# Tuning a nanobody against a Betaproteobacteria response regulator

This site poses a mixed chemical problem. A tyrosine and several aliphatic side chains offer surface to bury, but they sit among aspartates, a glutamate and a lysine, so a binder has to cover the greasy parts while accommodating the charges. The target is a response regulator from a Betaproteobacteria bacterium, possibly a single domain of it, and the binder is a nanobody. All structures and outcomes here are computed predictions, untested by experiment.

Target sequence: MRVLVIEDNVDLRDYLRLALESQEYEVFTARNGQEALGYLNGHPVDVVLTDLFMPEMDGIETISTVRKQFPSVRVVAMSGRPGVDYLSVARELGVACTLRKPFEIDELLAALKNLQP

Starting nanobody: QVQLQESGGGLVQAGGSLRLSCAASGRTSYTYAMGWFRKAPGKEREFVAAIYLATGRIYYADSVKGRFAFSRDNAKNTVYLQMNSLKPEDTAVYYCVAVRLVDVDIDEPGEWQYWGQGTQVTVSS

Numbering runs sequentially along each chain, not by an antibody scheme. The nanobody's CDR1 and CDR2 mainly face the target helix carrying D11, D14 and Y15, while CDR3 lies along the target's K101 to E104 loop. Each variant is compared with the reference, the best design so far.

## T31->N

T31->N in CDR1 is predicted to bind far more weakly. The original threonine only grazes target Y15, yet with asparagine the nanobody has no reliable pose. So light a contact does not explain the loss; the branched threonine may help shape the loop.

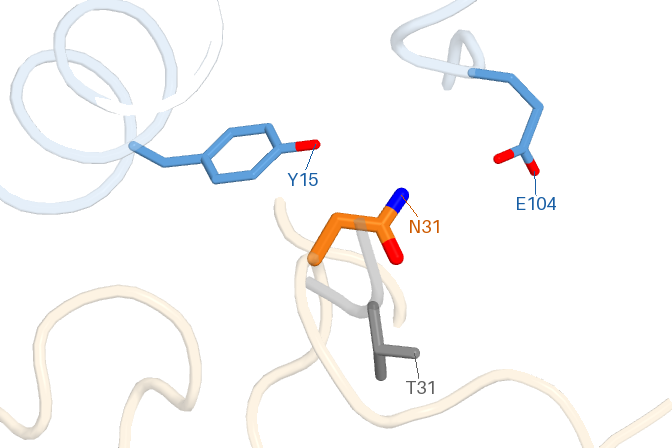
T31->N near target Y15 and E104, with the old side chain in gray, the new one in orange and target residues in blue. Each close-up shows one of several predicted models, with close polar atoms joined by dashes; the discussion ignores those that don't recur across predictions.

## Y52->D

The calculation strongly disfavors Y52->D in CDR2. The tyrosine rests against target D11, and with aspartate no dependable complex emerges. Placing one carboxylate next to another probably causes repulsion, on top of removing the ring's packing surface.

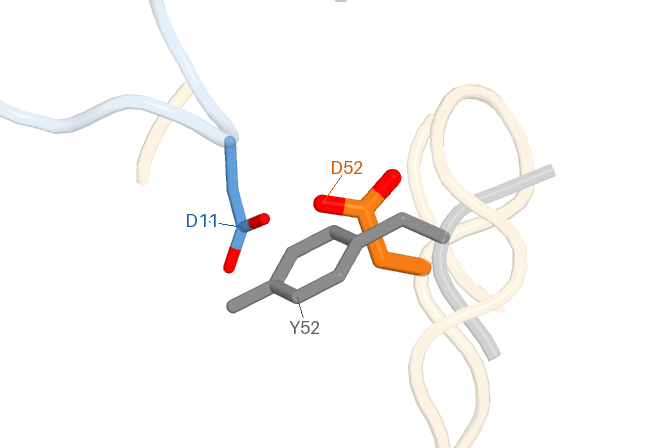
Y52->D beside target D11.

## D103->W

D103->W in CDR3 leaves predicted binding about the same. The aspartate touches target L12 and forms a salt bridge with target K101. Tryptophan gives up the bridge and instead lies against target F53, G80 and K101, so new packing may offset the lost charge pair.

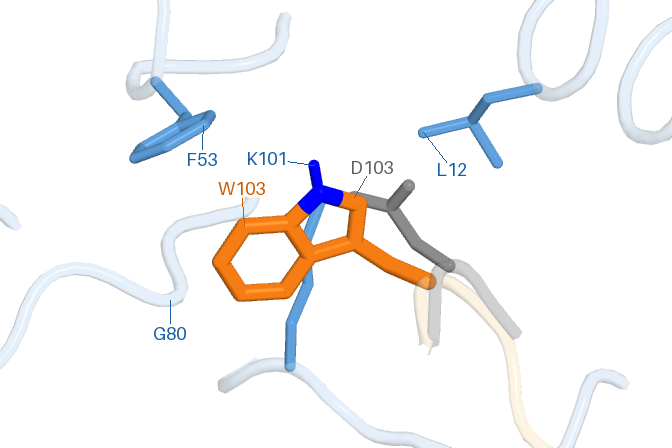
D103->W with target L12, F53, G80 and K101.

## Y52->R

With Y52->R, the modelled interaction gets weaker. Arginine might seem a natural partner for target D11, but it only packs there, as tyrosine does, without forming a salt bridge. Binder R57 already pairs with D11 and now loses its bridge to target D14, so a second cation may crowd that arrangement.

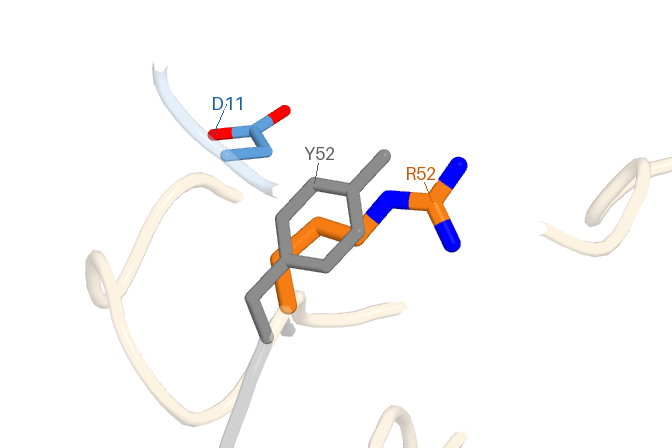
Y52->R next to target D11.

## R100->Y

R100->Y in CDR3 is predicted to bind more weakly. Arginine forms salt bridges with target E104 and D106, whereas tyrosine merely brushes target Y15, F103 and E104. The likely cost is an acidic patch left without this positive partner, with little packing in return.

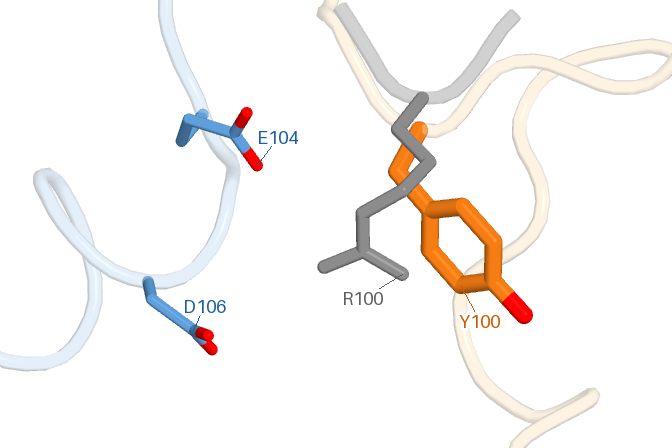
R100->Y with target E104 and D106.

## D103->N

The calculation is essentially indifferent to D103->N. Asparagine still touches target K101 but loses the salt bridge and the contact with target L12. Since this nearly same-sized neutral residue does as well, the charge pair appears dispensable.

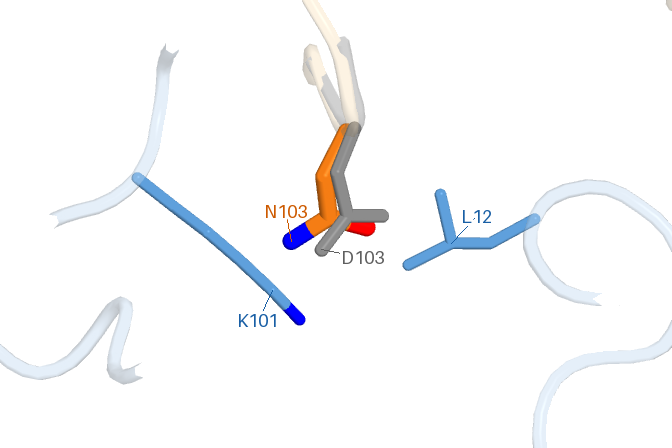
D103->N near target L12 and K101.

## Y52->L

Y52->L makes no real difference to the modelled interaction. Leucine packs against target D11 just as tyrosine does. Taken with the aspartate and arginine variants, this suggests the position needs uncharged bulk, aromatic or not.

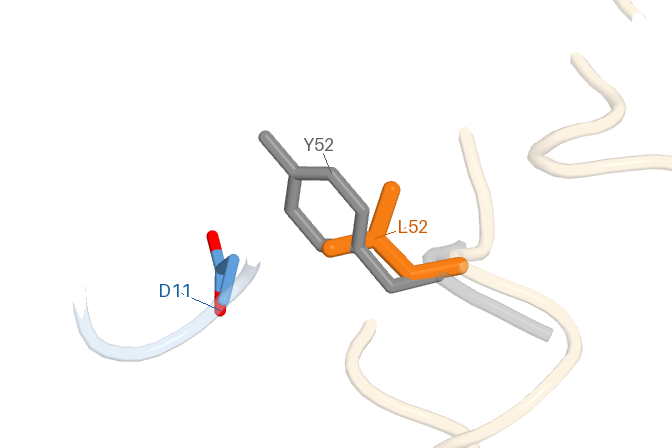
Y52->L alongside target D11.

## D103->H

D103->H is predicted to bind about as well as the reference. Histidine keeps aspartate's packing on target L12 and K101 but forms no salt bridge. This position seems to accept largely neutral side chains of quite different shapes.

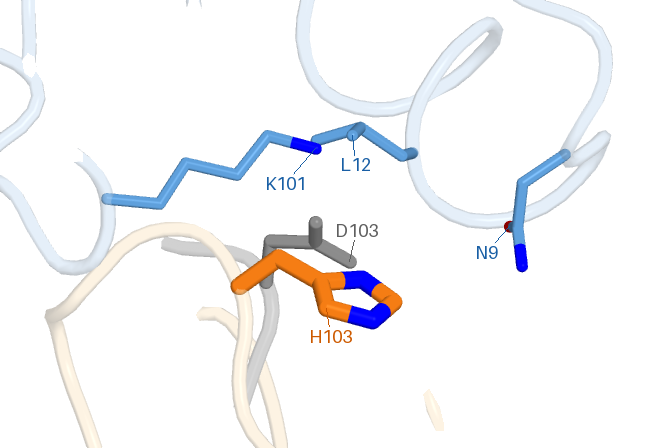
D103->H among target N9, L12 and K101.

## V104->E

For V104->E in CDR3, predicted binding is little changed. Valine makes only glancing contact with target P102, while glutamate ends up near the like charges of target E7 and D51. Any repulsion may be offset by new packing elsewhere, such as binder Y30 against target Y15. The reference is still the starting nanobody.

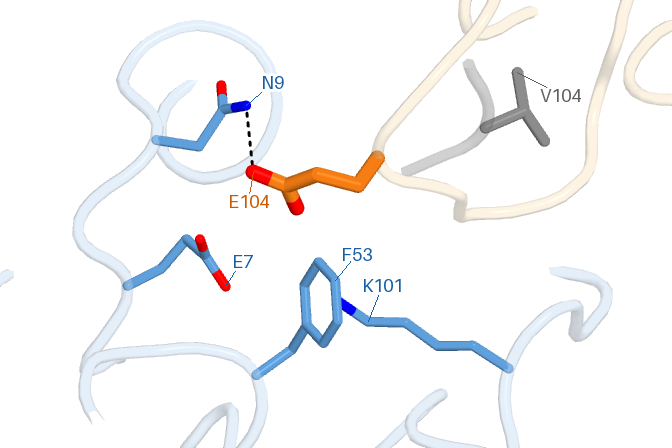
V104->E near target E7, N9, F53 and K101, with the old binder overlaid on the new pose.

## A54->L

A54->L in CDR2 is predicted to bind more tightly. Alanine reaches only target Y15, whereas leucine extends across target Y15, L18 and A19, a nonpolar patch on the helix. Burying that patch plausibly outweighs the hydrogen bonds that binder Y30 loses to target Y15 and Q23. This variant becomes the reference.

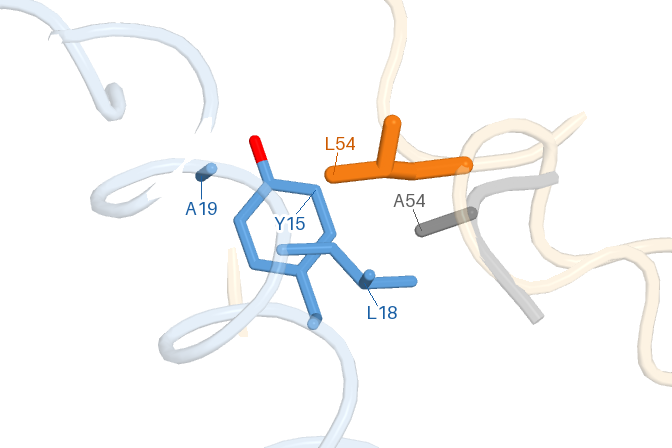
A54->L with target Y15, L18 and A19.

## Y59->P

Y59->P in CDR2 is disfavored by the calculation. Tyrosine packs on target D11 and hydrogen-bonds to it, while proline makes no lasting contact with the target. Earlier variants lose that hydrogen bond without a net penalty, so the missing ring or proline's constraint on the backbone may also matter.

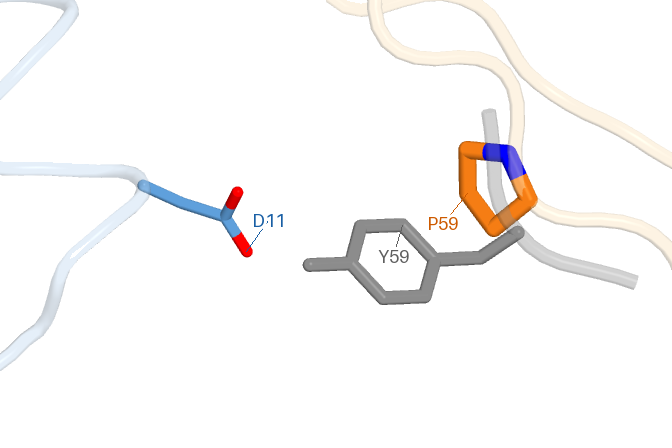
Y59->P near target D11.

## D103->K

After D103->K, the modelled interaction gets much weaker. Aspartate's packing on target L12 and its bridge to target K101 both vanish, and lysine finds no steady partner. Because tryptophan, asparagine and histidine are tolerated, albeit before A54->L, repulsion from K101 is a likelier cause than the missing bridge.

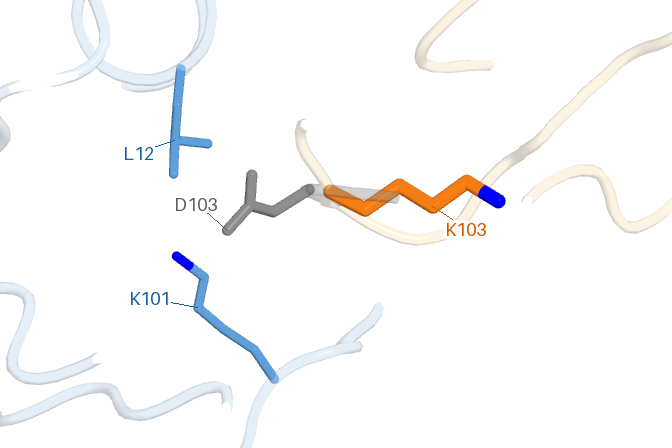
D103->K with target L12 and K101.

## V102->W

V102->W in CDR3 is predicted to weaken binding. Valine sits against target Y15, F103 and I105, with a backbone-to-backbone hydrogen bond to F103. Tryptophan keeps that bond and the Y15 and F103 packing, leaves I105, and reaches target L12, L16, M78 and K101. The wider contact does not pay, perhaps because the large ring strains a spot that valine already fits.

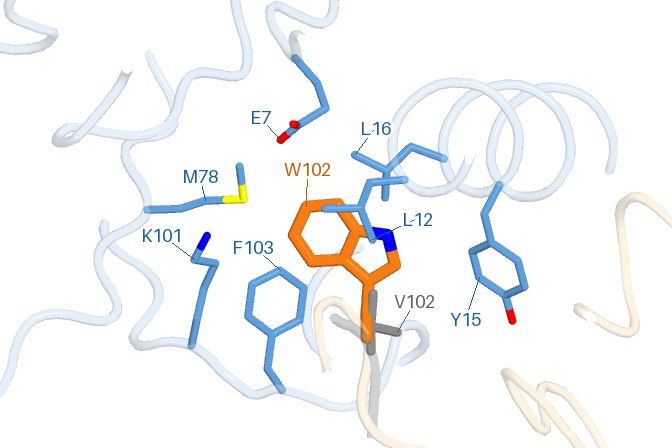
V102->W among target E7, L12, Y15, L16, M78, K101 and F103.

## T55->S

The calculation favors T55->S in CDR2. Threonine packs on target D14, Y15 and L18, while serine only skims D14 and L18. Meanwhile binder Y30 regains its backbone hydrogen bond to target Y15, packs on target A19 and hydrogen-bonds to target S22. Dropping a methyl group beside binder L54 may let the loops settle better on the helix. The reference now carries A54->L and T55->S.

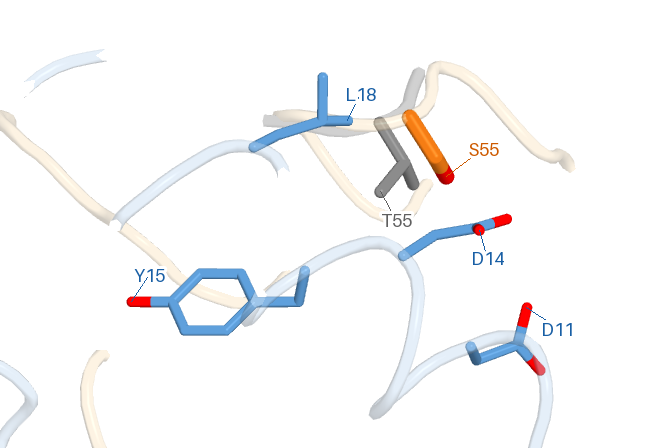
T55->S with target D11, D14, Y15 and L18.

## Y32->E

Y32->E in CDR1 is predicted to bind much more weakly. Glutamate still touches target Y15, as tyrosine does, but binder Y30 loses its contacts with target A19 and S22. A carboxylate is probably a poor substitute for a ring against Y15, especially with acidic target D11 nearby.

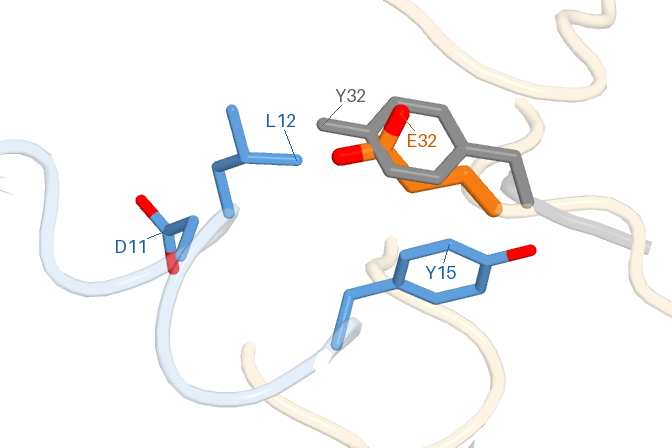
Y32->E near target D11, L12 and Y15.

## Y32->W

With Y32->W, the modelled interaction gets stronger. Tyrosine packs only on target Y15, whereas tryptophan spans target D11, L12 and Y15. The broader ring presumably buries more of the helix without adding charge, which also fits the glutamate result. This mutation is carried forward.

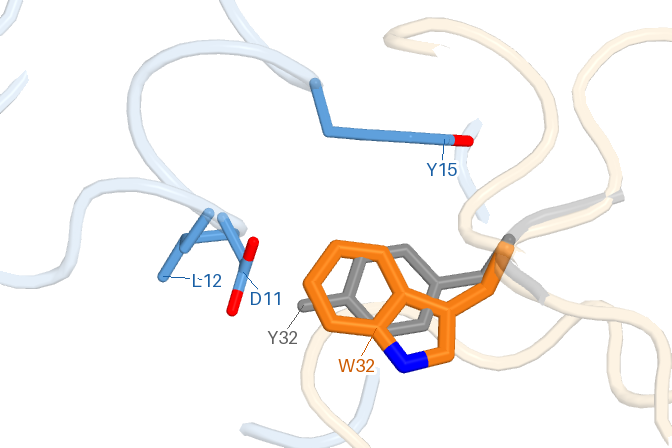
Y32->W near target D11, L12 and Y15.

## The resulting design

The best design combines Y32->W, A54->L and T55->S. It is predicted to bind far more tightly than the starting nanobody, and its interface is modelled with confidence.

Final nanobody: QVQLQESGGGLVQAGGSLRLSCAASGRTSYTWAMGWFRKAPGKEREFVAAIYLLSGRIYYADSVKGRFAFSRDNAKNTVYLQMNSLKPEDTAVYYCVAVRLVDVDIDEPGEWQYWGQGTQVTVSS

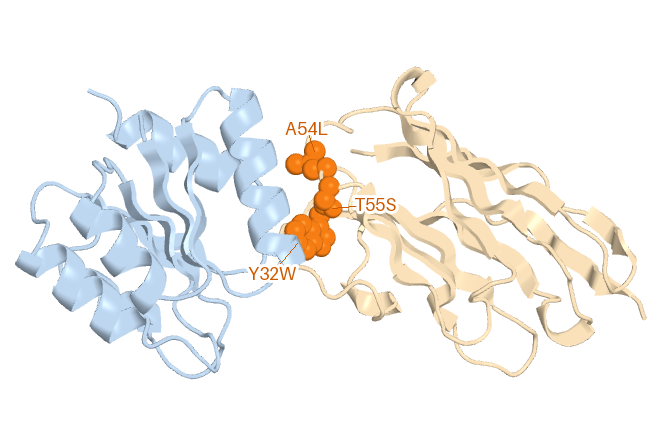
The whole final complex, with the target in pale blue, the binder in pale orange and the side chains that differ from the start as orange spheres.

## What this target wants from a binder

The predictions favor nonpolar coverage of the helix around target Y15. On the binder, that means a large aromatic at position 32, leucine at 54 to reach target L18 and A19, and a small serine at 55. Binder Y30 adds packing and hydrogen bonds along the same helix. Compact binder V102 suits the space by target Y15, F103 and I105, where its backbone bonds to F103.

Around that core, the favored design meets the target's acids with arginines: binder R57 with target D11 and D14, binder R100 with target E104, and binder R27 with target D106. Of these, only R100 is tested by mutation. Near target D11, the calculation prefers uncharged bulk at binder position 52 and tyrosine over proline at 59.

Binder positions 103 and 104 look more forgiving, except for a positive charge at 103, which faces target K101. The predictions also argue against an acid at binder position 32, either charge at 52, tryptophan at 102 and asparagine in place of T31.